User: The target is a T9SS type A sorting domain-containing protein from Flavobacterium: MNRTQVNTNFYTIYPNPSNNIVNIDLKDQENQPEKRATITGELFDMMGQSKSKVEISNNKATFSVRGLNKGIYVLKIHINDKVESHQIAVE
The starting nanobody, numbered sequentially, is: QVQLQESGGGLVQPGGSLRLSCAASGRTSGIVTTSWFRQAPGKEREFVAVAGPRIDNTFYADSVQGRFTVSRDDAKNTVYLQMNSLKPEDTAVYYCAIIRRGSDGDLEYYWGQGTQVTVSS
Where is the site?

Model: It covers target strand residues D45, G71, I72, V74, K76, V83 to Q87, A89 and V90, plus loop residues Q5, V6, M46, M47, K70 and E91. All structures and outcomes here are computed, not measured.

User: The binder's R101, in CDR3, grazes target N9 and S85. Is it correct that R101I is predicted to outperform the start?

Model: No, it underperforms. Its placement becomes uncertain, which such faint contacts don't explain.

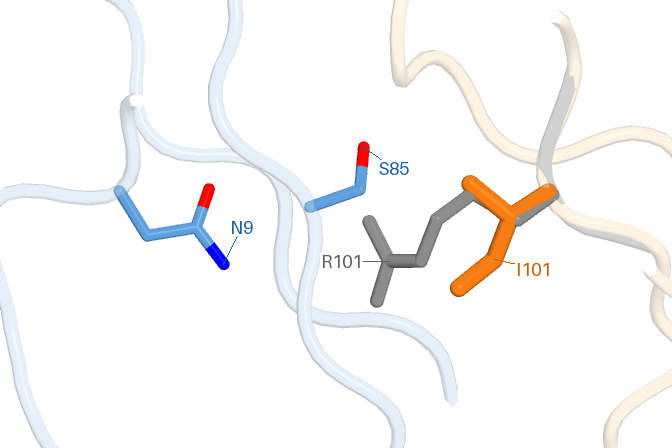
R101I is overlaid on the earlier pose near N9 and S85, with the old side chain gray, the new orange and target residues blue. The close-ups each come from a single predicted structure, whose polar contacts are dashed; only those that persist from model to model count as bonds in the text.

User: S103, in CDR3, has no steady contact. Does S103A help or hurt?

Model: Neither, as predicted. Alanine also finds no partner, though binder F59 picks up target G71.

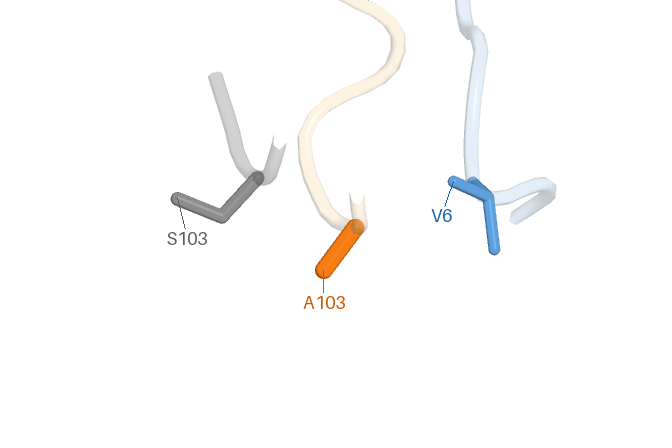
S103A is shown near target V6.

User: Neighboring D104 also lacks steady contact. Would you expect D104N to help engagement?

Model: No, predicted engagement seems unaffected. Asparagine stays free too, so the charge appears dispensable. The start remains the current lead.

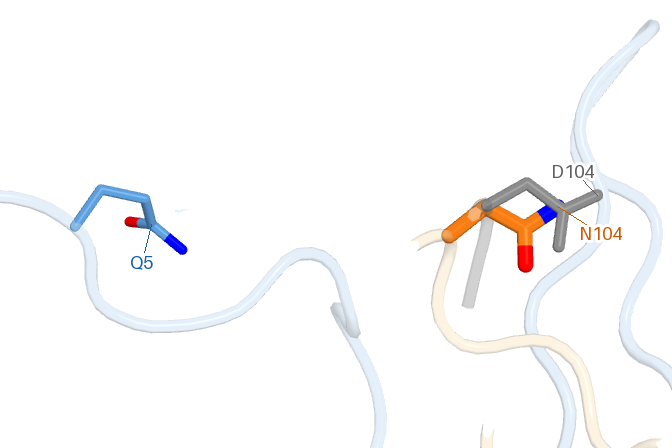
D104N is shown near target Q5.

User: S35, in CDR1, brushes target I72, while CDR3's L107 lies against target V74, S85, H86 and Q87. Should S35K/L107G outperform the current lead?

Model: No, it is predicted to fare far worse, with no reliable placement. Crowding from lysine or the loss of leucine's surface could be responsible.

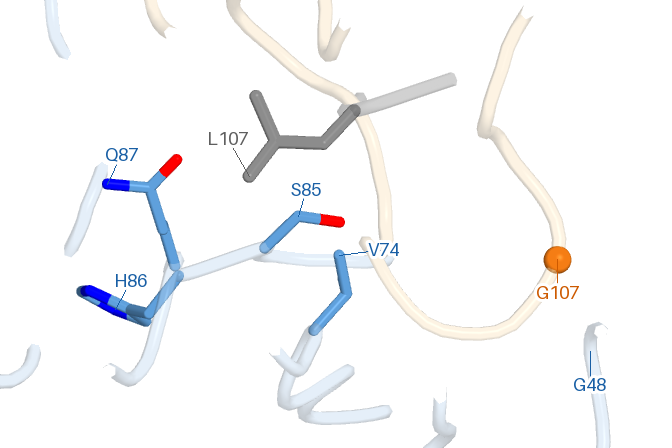
L107G from this pair is overlaid on the earlier pose near target V74 and S85 to Q87.

User: Y109, in CDR3, hydrogen-bonds to the target's D45 backbone and touches M46 and V74. Does Y109H help or hurt?

Model: It is predicted to hurt, and the pose becomes doubtful. A smaller, more polar ring may suit these greasy neighbors poorly.

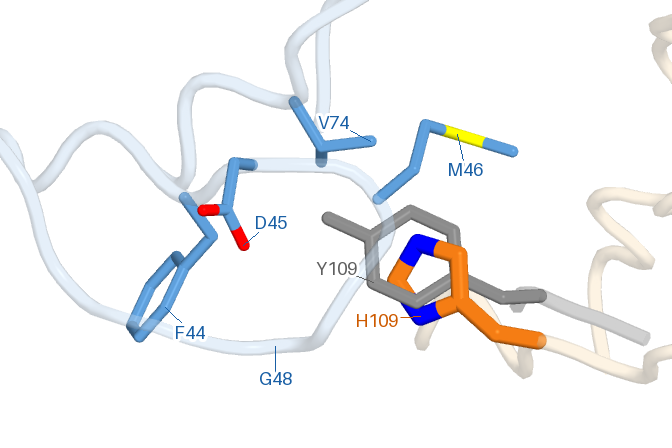
Y109H is shown near target D45, M46 and V74.

User: Would you expect Y109L, replacing that same tyrosine, to help?

Model: Yes, it should, and this design becomes the current lead. Leucine keeps only target M46, while binder F59 gains target G71. A nonpolar fit beside methionine apparently matters more than the hydrogen bond.

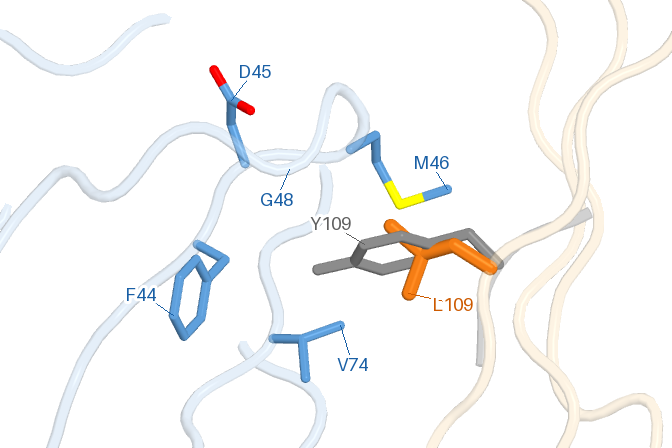
Y109L is shown near target D45, M46 and V74.

User: L107 still spans target V74 and S85 to Q87. Should L107G alone outperform the current lead?

Model: No, the prediction is far worse, with no settled pose. Glycine probably leaves that patch uncovered and loosens the loop.

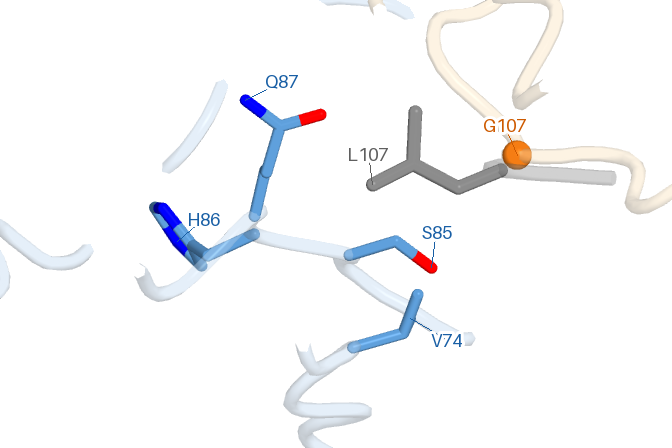
L107G is overlaid on the earlier pose near target V74 and S85 to Q87.

User: In CDR3, I99 touches target M46 and Q87, and R101 skims target S85. Does I99V/R101N help or hurt?

Model: It hurts predicted binding greatly. Valine keeps M46 but loses Q87, asparagine makes no steady contact, the pose shifts, and binder F59 leaves target I72. Valine's shorter reach may matter, but replacing R101 was costly before, so either could be responsible.

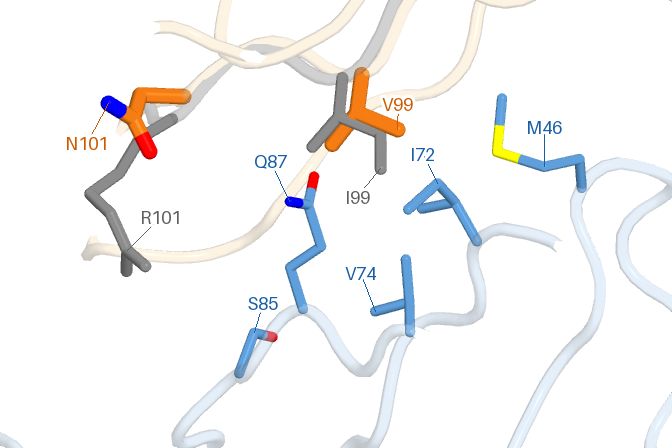
I99V/R101N is shown near target M46, S85 and Q87.

User: In the current lead, S103 just brushes target V6. Would you expect S103H to help?

Model: No, modelled engagement seems unaffected. Histidine finds no steady partner, and binder Y60 loses its backbone hydrogen bond to target K70 without evident cost. The serine stays.

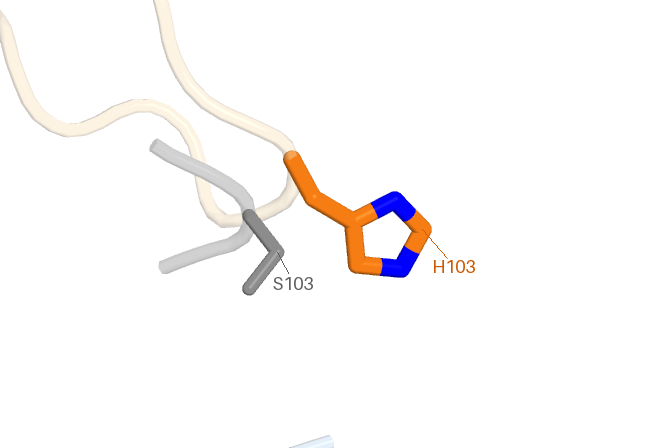
S103H is shown with no target residue close enough to draw.

User: T33, in CDR1, rests against target Q87 and hydrogen-bonds to it. Should T33K outperform the current lead?

Model: No, it is predicted to underperform. Lysine touches Q87 without the hydrogen bond, and binder I99 loses Q87. The longer chain may disturb the fit there.

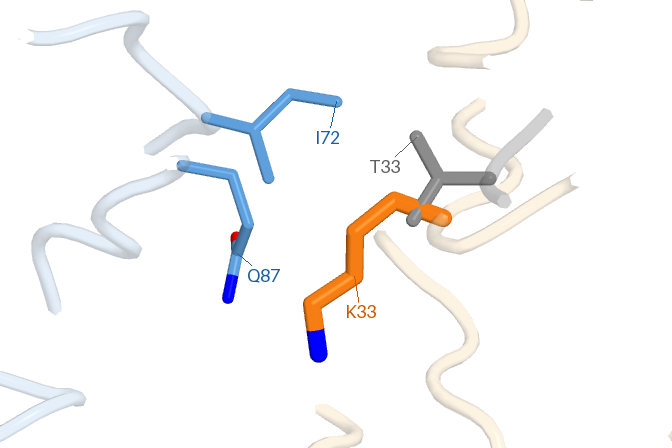
T33K is shown near target I72 and Q87.

User: Take that threonine together with L109, which touches target M46. Does T33Q/L109Y help or hurt?

Model: It hurts badly in the prediction, leaving no dependable pose. Restoring tyrosine undoes an earlier gain, and glutamine may be too long, but their shares can't be separated.

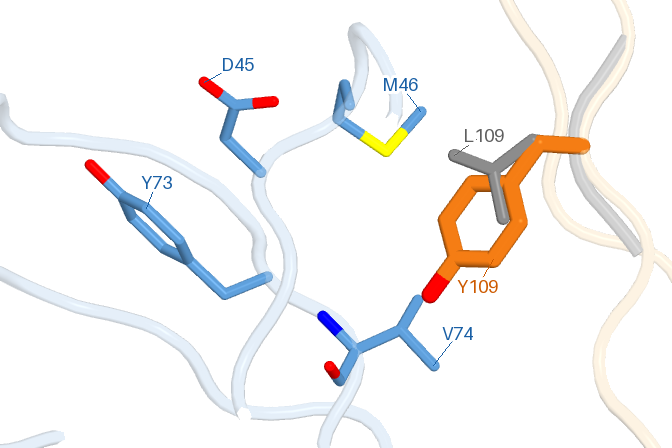
L109Y from this pair is overlaid on the earlier pose near target D45, M46 and V74.

User: G52, in CDR2, has no steady contact, and L107 covers target V74 and S85 to Q87. Would you expect G52F/L107F to help?

Model: Yes, it should, and the pair enters the current lead. F52 reaches target I72 and Q87, while F107 keeps leucine's partners and adds a backbone hydrogen bond to S85. Binder I99 gains target V74, binder T33 loses its hydrogen bond, and binder F59 trades target I72 and A89 for V90 and E91. Extra buried surface is a plausible cause, though neither swap can take credit alone.

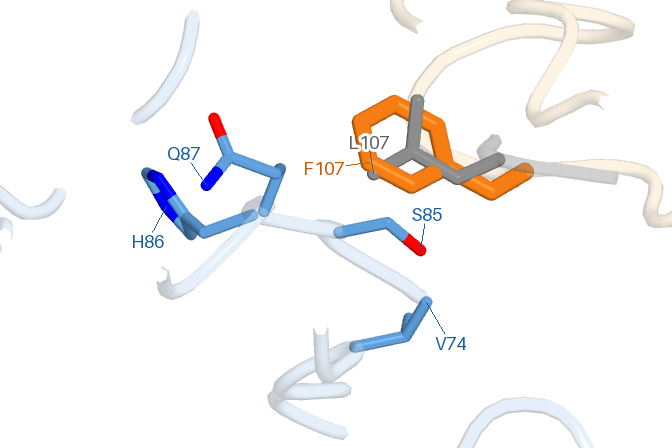
L107F from this pair is shown near target V74 and S85 to Q87.

User: S35 still only grazes target I72. Should S35Y outperform the current lead?

Model: No, it is predicted to do far worse, and its placement is unresolved. There is probably little room here, which would also fit the design containing S35K.

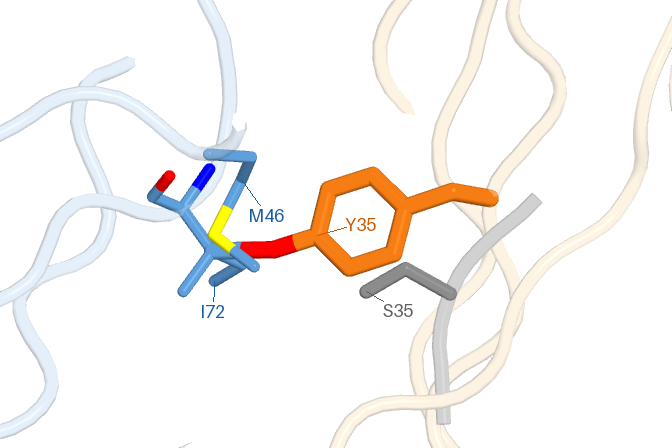
S35Y is shown near target M46 and I72.

User: F107 covers target V74 and S85 to Q87, with that backbone bond. Does F107L help or hurt?

Model: Neither, by prediction. Leucine loses V74 and the bond but keeps S85 to Q87, while a few neighboring contacts rearrange. This suggests G52F supplied most of the pair's gain. The current lead keeps F107.

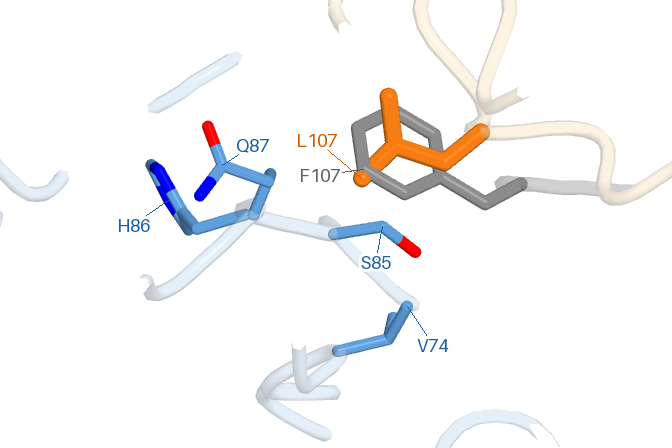
F107L is shown near target V74 and S85 to Q87.

User: G105, in CDR3, lightly touches target V83 and S85. Would you expect G105P to help?

Model: No, it should severely hinder engagement, and no convincing pose emerges. Proline restricts the backbone and lacks an amide hydrogen, so the loop may no longer fit along this strand.

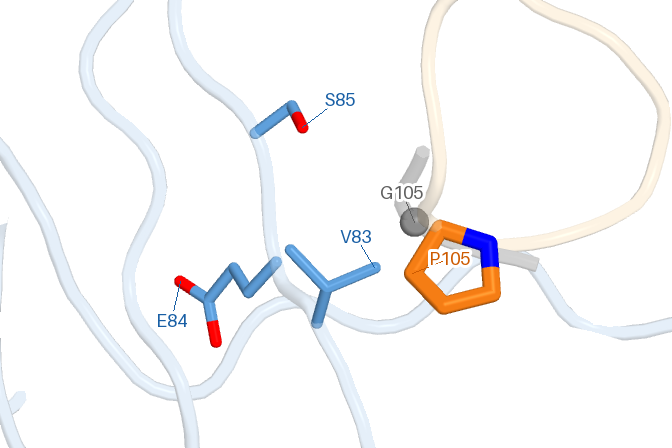
G105P is overlaid on the earlier pose near target V83, E84 and S85.

User: F59, in CDR2, contacts target K70, V90 and E91. Should F59M outperform the current lead?

Model: Yes, it is predicted to, and the swap is kept. Methionine retains K70 and exchanges V90 and E91 for G71 and A89. Its flexible chain may settle against these small residues better than a ring.

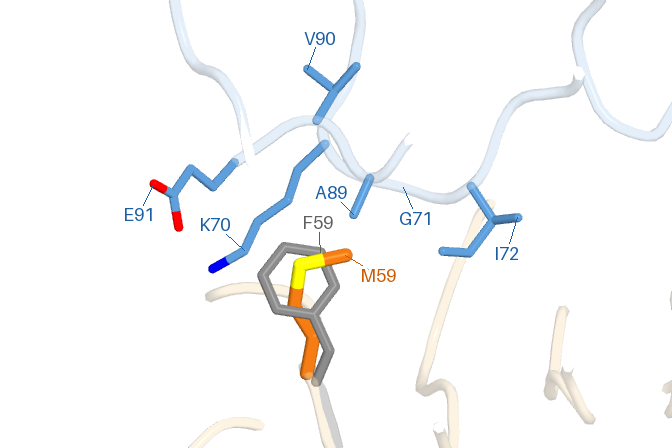
F59M is shown near target K70, G71, A89, V90 and E91.

User: Which design is best overall?

Model: G52F/F59M/L107F/Y109L is predicted to bind far better than the start, with a confidently modelled interface. Its sequence is: QVQLQESGGGLVQPGGSLRLSCAASGRTSGIVTTSWFRQAPGKEREFVAVAFPRIDNTMYADSVQGRFTVSRDDAKNTVYLQMNSLKPEDTAVYYCAIIRRGSDGDFELYWGQGTQVTVSS

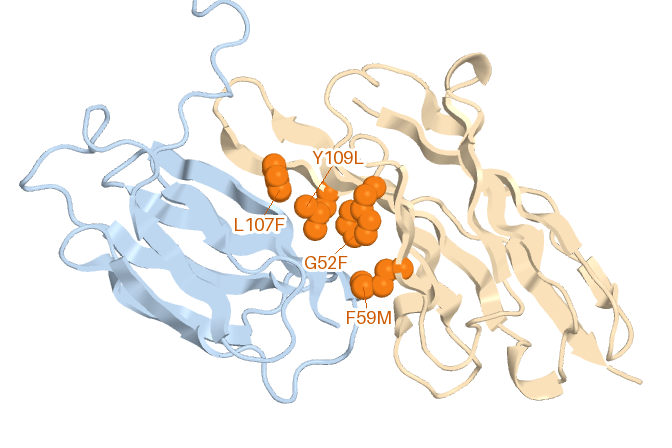
The final complex shows the target in pale blue, the binder in pale orange and the changed side chains as orange spheres.

User: What does this target want from a binder?

Model: The predictions favor nonpolar side chains on its hydrophobic strand and loop residues. That means phenylalanine at binder position 52 over target I72, Q87 and A89, methionine at 59 by K70, G71 and A89, leucine or phenylalanine at 107 along S85 to Q87, and leucine at 109 against M46.

Binder F37, I99 and W111 also surround target M46, while binder F47 and V50 cover target K70 to I72. Binder D62 and D106 form salt bridges to target K70 and K76, though no swap tests them. Binder G105 makes a backbone hydrogen bond to target S85.

The predictions favor keeping binder T33 and S35 small and retaining G105, R101 and, less certainly, I99. They disfavor glycine at 107 and histidine at 109, while the swaps at 103 and 104 make little difference.